# Side-chain swaps in a nanobody against a DUF4168 protein

The starting nanobody covers a largely helical surface of a DUF4168 domain-containing protein from Alcaligenaceae, where aliphatic side chains and tyrosines lie among polar and charged groups. All structures and binding outcomes here are computed predictions, not measurements.

Target sequence: MAQGNAAPANSAAPAATQIVKPTDSQLEQYARTYKKVAQTASEYQPRLDAAKSDAERQSIVQEADQRLVGVVTANGMDLADYNGISLAIQQDPALRQRVEGMIK

Starting nanobody: QVQLVESGGGLVQPGGSLRLSCAASGFTFRIYVMNWYRQVPGQGLEWVTSITREGDTYYADSVKGRFTVSRDNPKSTVSLQMNSLKPEDTGVYYCMATNELLILEDHWGQGTQVTVSS

Backbone model:
């Protein structure tokens, strides 16, 4: 299993996140994935509420971030596509409103 | 407690320059996407620019080539260099932070006024 992390990403520079203008199908998959990410993130809320220092909160957030990346890929969505759609939503209020309606 | 505090706004003549800054605290800055939005009087919020955790930058067409966003992770700041300013750039500029994986949970600053006028 350790050998599998010699990913085909090669020695090339890390790929930049690119904006992805989603198809309707991609947006639906994004919304389902977002719900799972949000559900998983909510499991950290009791620990965040109980944290007594900024350092402890930052540690919990870093742990959660690593876990949430795994949730995206476990839901069958390429992380680059997920992040690219997130960028599209940030710059397009109509798209944001659409995805908010799917997530409720 | 998450805080975003913008500064650097002011009155400038057309063609002039301003540099806005946003100081962040209360969260792990380096993993957040940082954004600038602006509110033009009588209109809705307009997205201006974003800079990802990796440092990739994106700009609205109306500011491309004139504005440059940058971030300084050790200092937990994001800056917006605004050149060749036009009257249409007048507005309140807001810094916004979001976790890239949960972008609907956003945090906003209180804004800084930019006025471009002769």
């Amino acid at each position: 299993m350790a050998q599998g992390n010699a990913a085909p990403a090669n020695s090339a520079a890390p790929a930049a996140t690119q904006i992805v203008k989603p198809t309707d199908s991609q947006l639906e998959q994004y919304a389902r994935t977002y719900k799972k990410v949000a559900q998983t993130a909510s499991e950290y809320q009791p620990r965040l509420d109980a944290a007594k220092s900024d350092a402890e909160r930052q540690s919990i957030v870093q742990e959660a971030d690593q876990r949430l990346v795994g949730v995206v890929t476990a839901n069958g969505m390429d992380l680059a596509d997920y992040n690219g759609i997130s960028l599209a939503i940030q710059q397009d209020p109509a798209l944001r409103q659409r995805v908010e309606g799917m997530i409720k | 407690q998450v805080q975003l505090v913008e500064s650097g706004g002011g009155l400038v003549q057309p063609g002039g320059s301003l540099r806005l800054s946003c100081a962040a605290s209360g969260f792990t800055f380096r993993i957040y996407v940082m954004n600038w939005y602006r509110q033009v009087p009588g209109q809705g919020l307009e997205w201006v620019t974003s800079i990802t955790r990796e440092g990739d930058t994106y700009y609205a067409d109306s500011v491309k080539g004139r504005f440059t966003v940058s971030r300084d992770n050790p200092k937990s700041t994001v800056s917006l260099q605004m050149n060749s300013l036009k009257p249409e750039d007048t507005g309140v500029y807001y810094c916004m932070a979001t976790n890239e994986l949960l972008i609907l949970e956003d945090h906003w600053g209180q804004g800084t006024q930019v006025t471009v006028s002769s």

Numbering runs sequentially along each chain, without an antibody scheme. Each swap is made in the binder, on the running best, which is initially the starting nanobody. CDR1, CDR2 and CDR3 are its binding loops.

## 1. E105P

E105 in CDR3 only grazes target Y34. Does E105P improve predicted binding?

Result: No, it is far worse. The mutant cannot be placed reliably on the target. Proline removes a charge and restricts the backbone, either of which might disturb the loop.

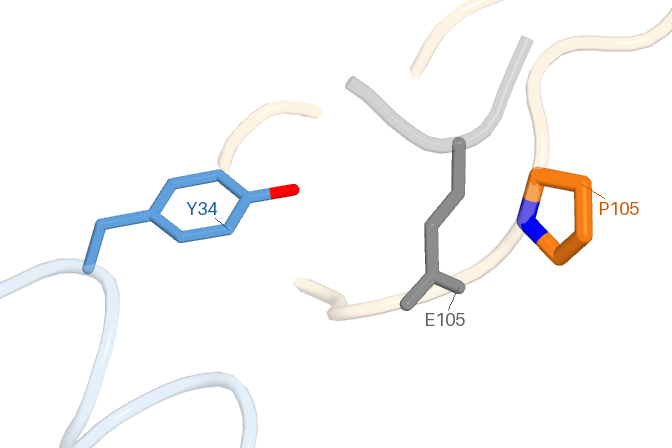
E105P laid onto the earlier pose near target Y34, with the old side chain gray, the new one orange and target residues blue. Throughout, dashed lines are the polar contacts of just the one model drawn; a bond that most other predictions lack is treated as absent in the text.

## 2. Y58S

Y58 in CDR2 hydrogen-bonds to the backbone of target T17 and rests against I19 and L87. After Y58S, is the binder expected to attach better?

Result: No, about as before. Serine just brushes target Q91, which suggests that the tyrosine's contacts bring little net benefit.

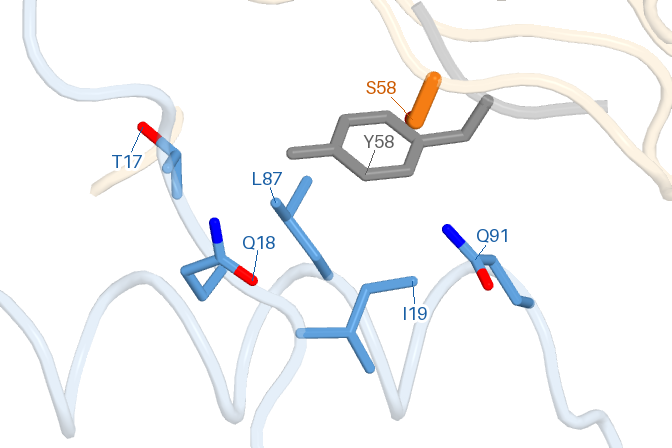
Y58S with target T17, I19, L87 and Q91.

## 3. E105W

E105W puts a large aromatic group where the CDR3 glutamate skims target Y34. Is modelled binding up, down or flat?

Result: Down, sharply. No dependable binding arrangement emerges. Since tryptophan fails as proline does, losing glutamate may be the problem, though its sparse contact does not show why.

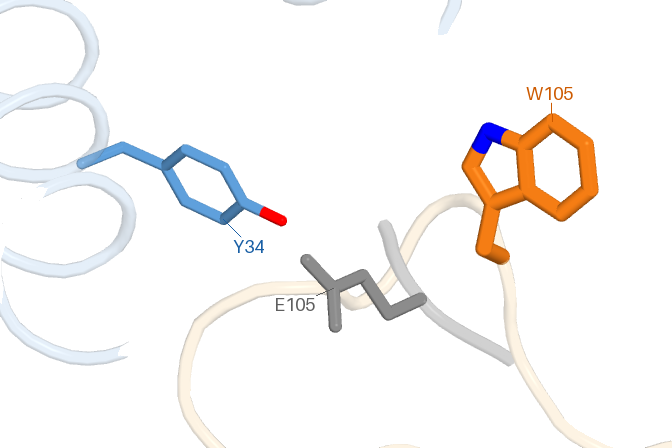
E105W laid onto the earlier pose beside target Y34.

## 4. I103L

I103 in CDR3 lies against target S86, I89 and Q90. Does I103L compromise predicted binding relative to the running best?

Result: Yes, it does. The binder adopts a different pose, with leucine only glancing off target Y34. The two side chains are isomers, so shape probably matters more here than hydrophobicity.

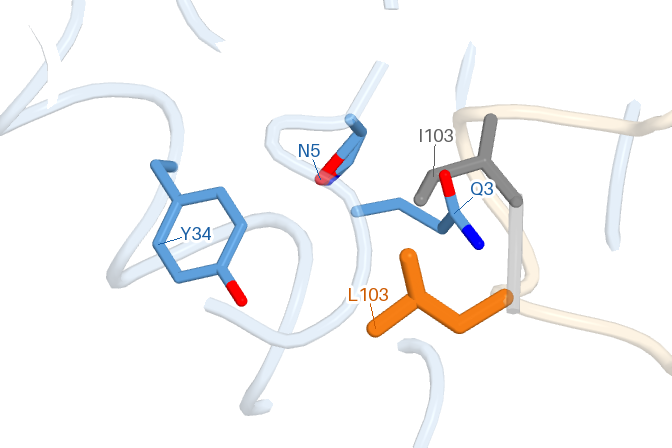
I103L with target Q3, N5 and Y34, the old binder laid onto the new pose.

## 5. L102Q

L102 in CDR3 nestles against target Y34, V37 and A38. Is L102Q a help, a hindrance or neither for computed binding?

Result: A hindrance. Glutamine keeps only target Y34. Binder D56 also loses its hydrogen bond to target T17, and binder L104 leaves target V99. A polar amide likely suits this nonpolar patch poorly.

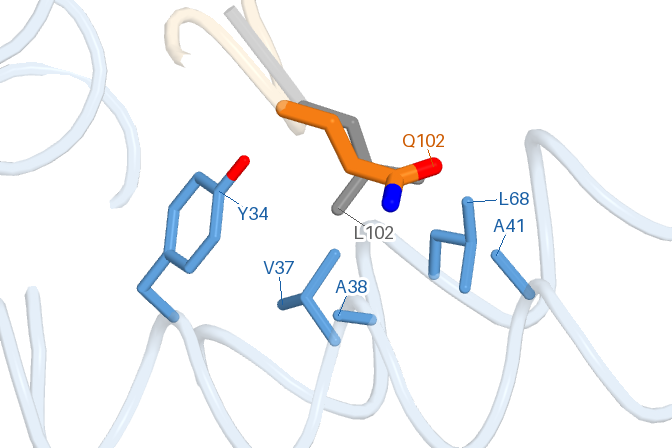
L102Q with target Y34, V37 and A38.

## 6. I31K

I31 in CDR1 leans on target V61. Does I31K affect predicted binding?

Result: It doesn't appear to. Lysine forms a salt bridge with target D65, but binder R53 loses its own bridge to that residue, and binder D56 loses its bond to target T17. The gain and losses may cancel.

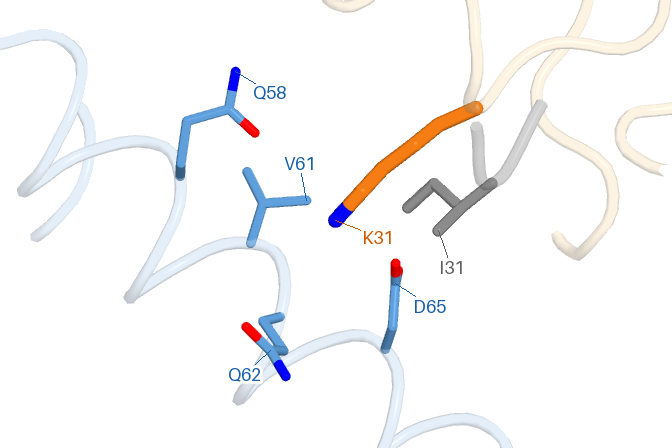
I31K with target V61, Q62 and D65.

## 7. I103K

I103K brings a flexible, positively charged side chain to where the CDR3 isoleucine meets target S86, I89 and Q90. Does it make the modelled binder bind better?

Result: Yes, far better, and this mutant becomes the running best. Lysine itself only brushes target Y34, S86 and Q90, but the pose shifts. The backbones of binder Q1 and T28 hydrogen-bond to target D54 and Q58 respectively, and binder F27 meets Q58. Binder Y37 loses its hydrogen bond to target Q90, and binder D56 and Y58 lose theirs to target T17. The benefit seems to come from repositioning the binder.

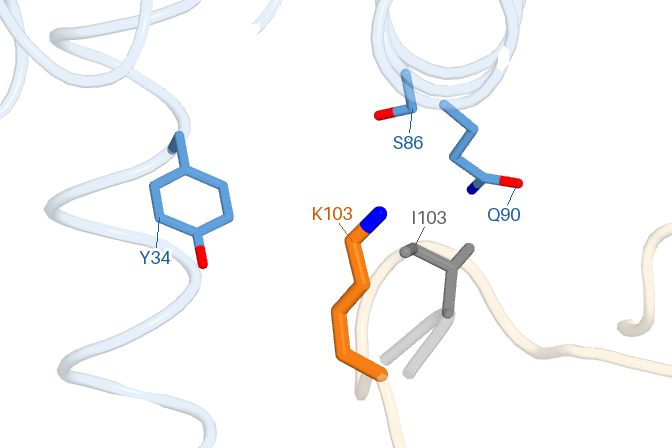
I103K with target Y34, S86 and Q90, the old binder laid onto the new pose.

## 8. Y58R

Binder Y58 now rests on target I19, G84 and L87. Up, down or flat: where does predicted binding go after Y58R?

Result: Far down. Arginine scarcely reaches target V20. The binder shifts, losing the new Q1 and T28 hydrogen bonds and the contact of its L104 with target L48. A long, charged side chain may fit badly against this mostly nonpolar spot.

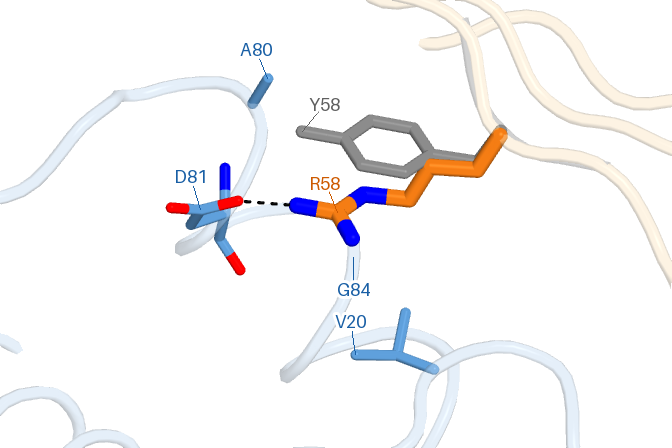
Y58R with target V20, A80, D81 and G84, the old binder laid onto the new pose.

## 9. I31L

In the running best, binder I31 sits against target D65. Is I31L expected to compromise binding?

Result: Yes, it weakens it. Leucine touches target Q62 as well as D65, the pose moves, and binder E100 trades a hydrogen bond to target Q90 for packing against N83. These contacts do not readily explain the decline.

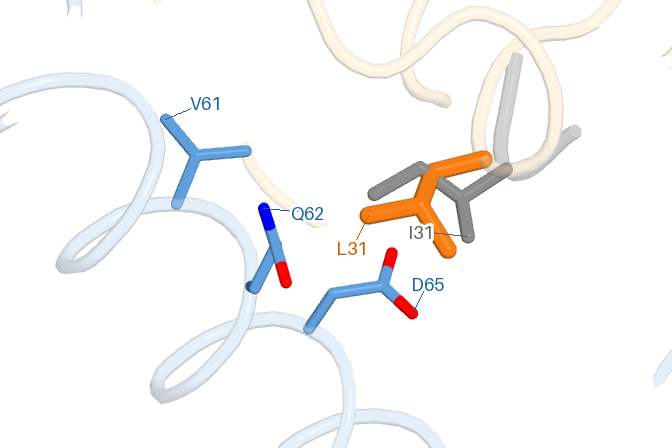
I31L with target V61, Q62 and D65.

## 10. V33L

V33 in CDR1 hardly reaches target L87. What is the predicted verdict on V33L: help, hindrance or neither?

Result: A help, and V33L joins I103K in the running best. Leucine settles against target L87, plausibly because its extra length closes a hydrophobic gap. Binder E54 and E100 gain contacts with target N83, and binder L102 with target A41. Binder E100 loses its bond to target Q90, and binder L101 its contact with target V37.

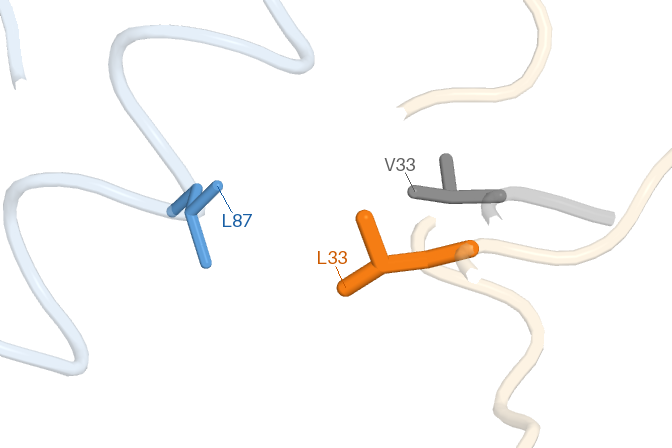
V33L beside target L87.

## 11. E54Q

E54 in CDR2 touches target L79 and A80 and hydrogen-bonds to N83. Does E54Q alter computed binding?

Result: Apparently not, so E54 stays. Glutamine retains only target A80, while binder Y32 gains contact with target V61. Neither the charge nor that hydrogen bond seems essential.

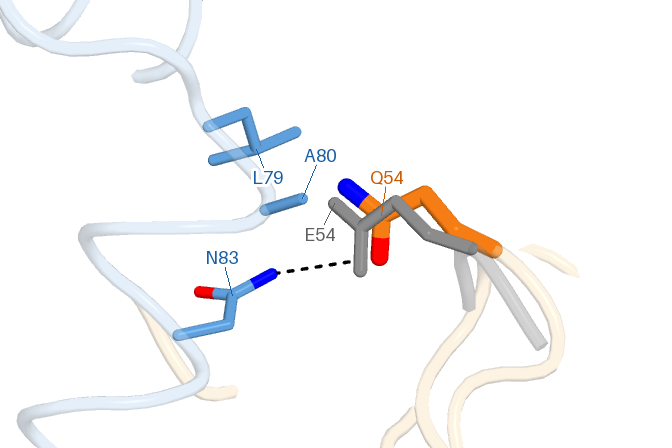
E54Q with target L79, A80 and N83.

## 12. E100R

E100 in CDR3 lies against target N83 and hydrogen-bonds to it. Does the charge reversal E100R raise predicted binding?

Result: No, it falls steeply. Arginine instead meets target S86 and hydrogen-bonds to Q90, which binder Y37 now also bonds to. In the shifted pose, binder I31 leaves target Q62 and binder K103 loses its bond to target S86. Arginine's length or charge may force a less favorable fit.

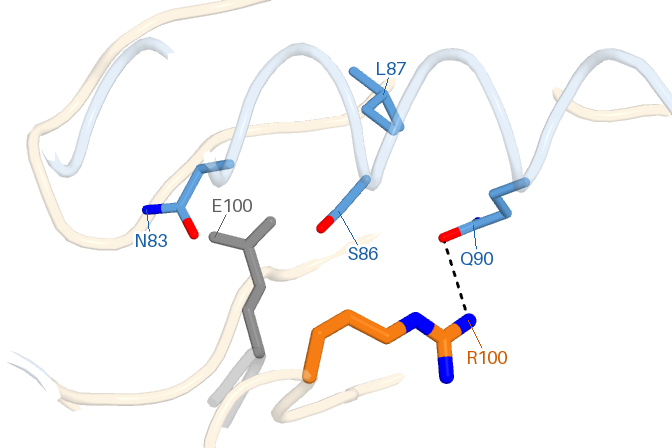
E100R with target N83, S86, L87 and Q90.

## 13. Y58G

Binder Y58 currently contacts target Q18 and L87. With the side chain removed by Y58G, is the binder predicted to attach better?

Result: Yes, it attaches better, and Y58G is carried forward. Glycine only skims target L87 and Q91. As the pose adjusts, binder Y32, W47 and T52 meet target V61, Q90 and L87 respectively. Binder L33 and S50 leave L87, and binder E54 leaves target L79. Removing the ring may let neighboring residues settle more favorably.

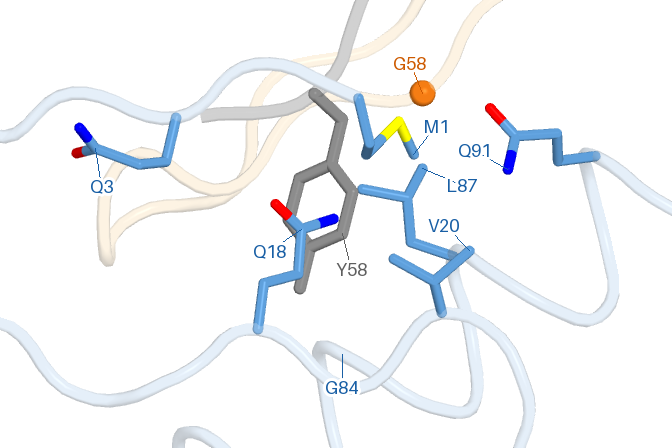
Y58G with target Q18, L87 and Q91.

## 14. L101N

L101 in CDR3 is surrounded by target V37, L68, V69, L79 and Y82. Is expected binding up, down or flat after L101N?

Result: Down, by a lot. Asparagine keeps only target V37, and the pose shifts. Binder D56 and T57 lose target Q18, and binder N99 loses its hydrogen bond to target D65. This hydrophobic pocket probably cannot repay the cost of stripping water from an amide.

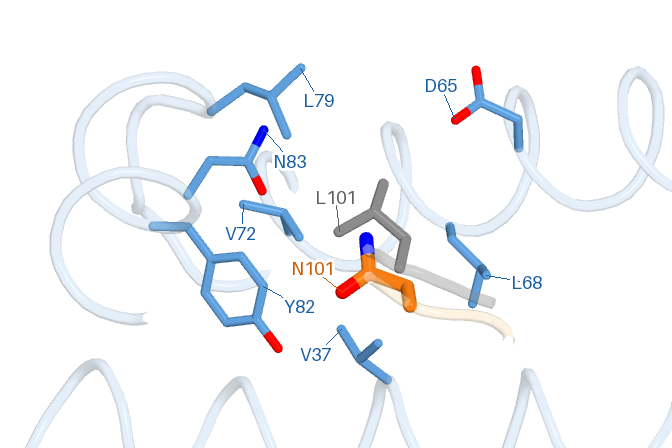
L101N with target V37, L68, L79 and Y82.

## 15. L102V

Binder L102 now sits among target A41, Y44, V61, A64 and L68. Does the shorter side chain of L102V compromise modelled binding?

Result: No, it roughly matches the running best, which keeps L102. Valine contacts only target A64, so filling this patch completely seems unnecessary for an aliphatic residue.

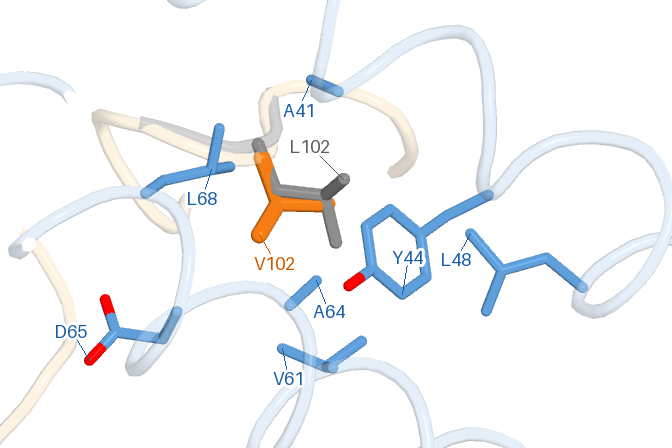
L102V with target A41, Y44, V61, A64 and L68.

## 16. G58S

Binder G58 makes only faint contact with target L87 and Q91. Is G58S predicted to help, hinder or do neither?

Result: It hinders. Serine and binder S50 meet target L87, but the pose shifts. Binder W47 leaves target Q90, binder L101 leaves target V37, and binder Y59 loses its backbone hydrogen bond to target Q91. Serine earlier only matched tyrosine, so the advantage may require glycine's minimal size or backbone freedom.

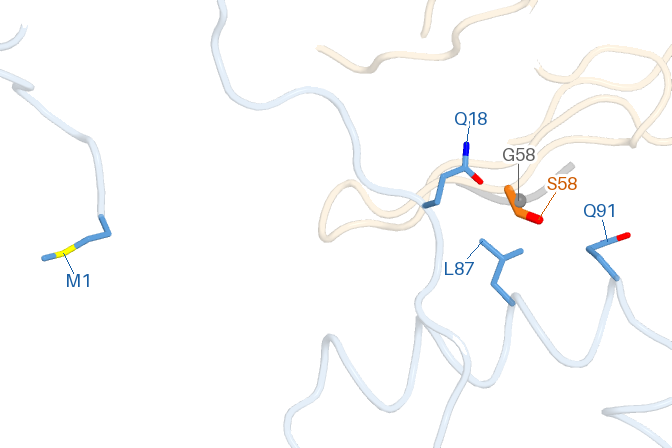
G58S with target Q18, L87 and Q91.

## 17. E105R

Binder E105 now lightly brushes target L48, R57 and V61. Does E105R change predicted binding?

Result: It seems to: binding weakens greatly. No trustworthy pose is found. Repulsion from target R57 is conceivable but would not explain the proline and tryptophan mutants. A role for glutamate in supporting the shape of CDR3 would fit all three.

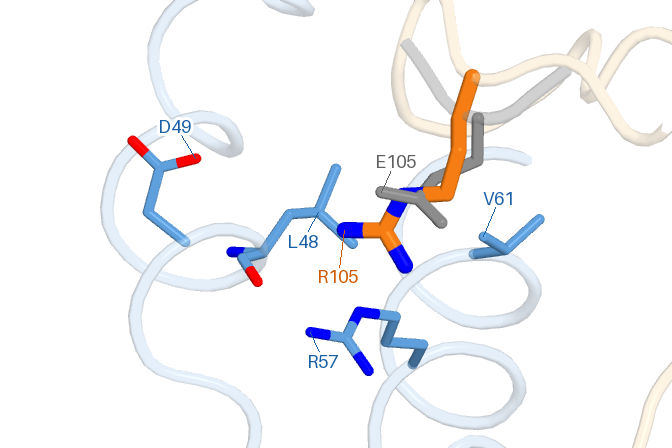
E105R laid onto the earlier pose near target L48, R57 and V61.

## 18. L102F

L102F places an aromatic ring where the CDR3 leucine meets target A41, Y44, V61, A64 and L68. Does computed binding improve?

Result: No, it worsens. Phenylalanine keeps these partners and adds target L48, so lost contacts are not the explanation. The rigid ring may be too bulky for a comfortable fit.

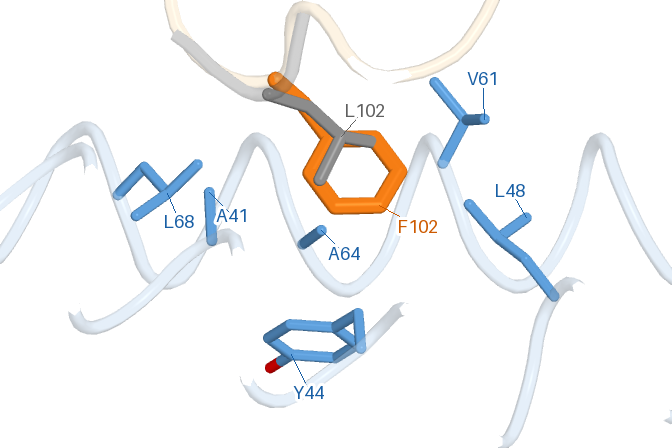
L102F with target A41, Y44, L48, V61, A64 and L68.

## The overall best design

The best design is V33L/Y58G/I103K, predicted to bind far better than the start, with a confidently modelled interface.

Final sequence: QVQLVESGGGLVQPGGSLRLSCAASGFTFRIYLMNWYRQVPGQGLEWVTSITREGDTGYADSVKGRFTVSRDNPKSTVSLQMNSLKPEDTGVYYCMATNELLKLEDHWGQGTQVTVSS

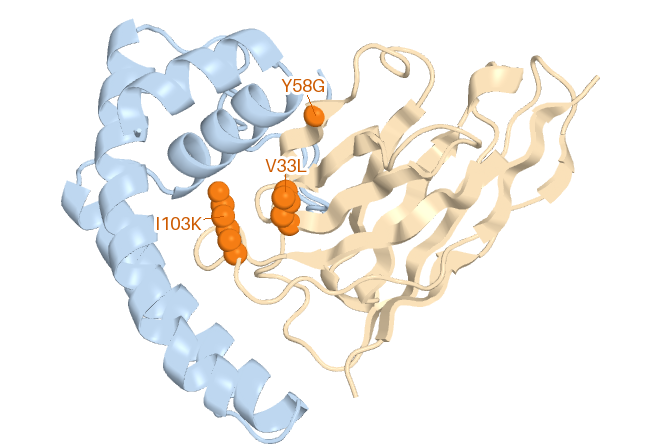
The final complex, with the target pale blue, the binder pale orange and the side chains changed by V33L/Y58G/I103K as orange spheres.

## What this target wants from a binder

The predictions favor aliphatic CDR3 side chains against the target's helices. Binder L101 occupies the pocket around target L68 and Y82, position 102 accepts leucine or valine, and binder L104 rests on target Q45 and L48. Polar contacts surround this core: binder R53 and N99 engage target D65, binder T28 and Y32 bond to target Q62 and Q58, and binder E54 and E100 meet target N83. Glutamine is tolerated at 54.

Binder positions with little direct contact also matter. The predictions favor lysine at 103 and glycine at 58, apparently for the poses they allow, and glutamate at 105. Leucine at 33 helps when introduced, although its contact with target L87 later disappears.

They disfavor polar amides at 101 and 102, phenylalanine at 102, arginine at 58 or 100, leucine at 31 or 103, and every replacement tried at 105.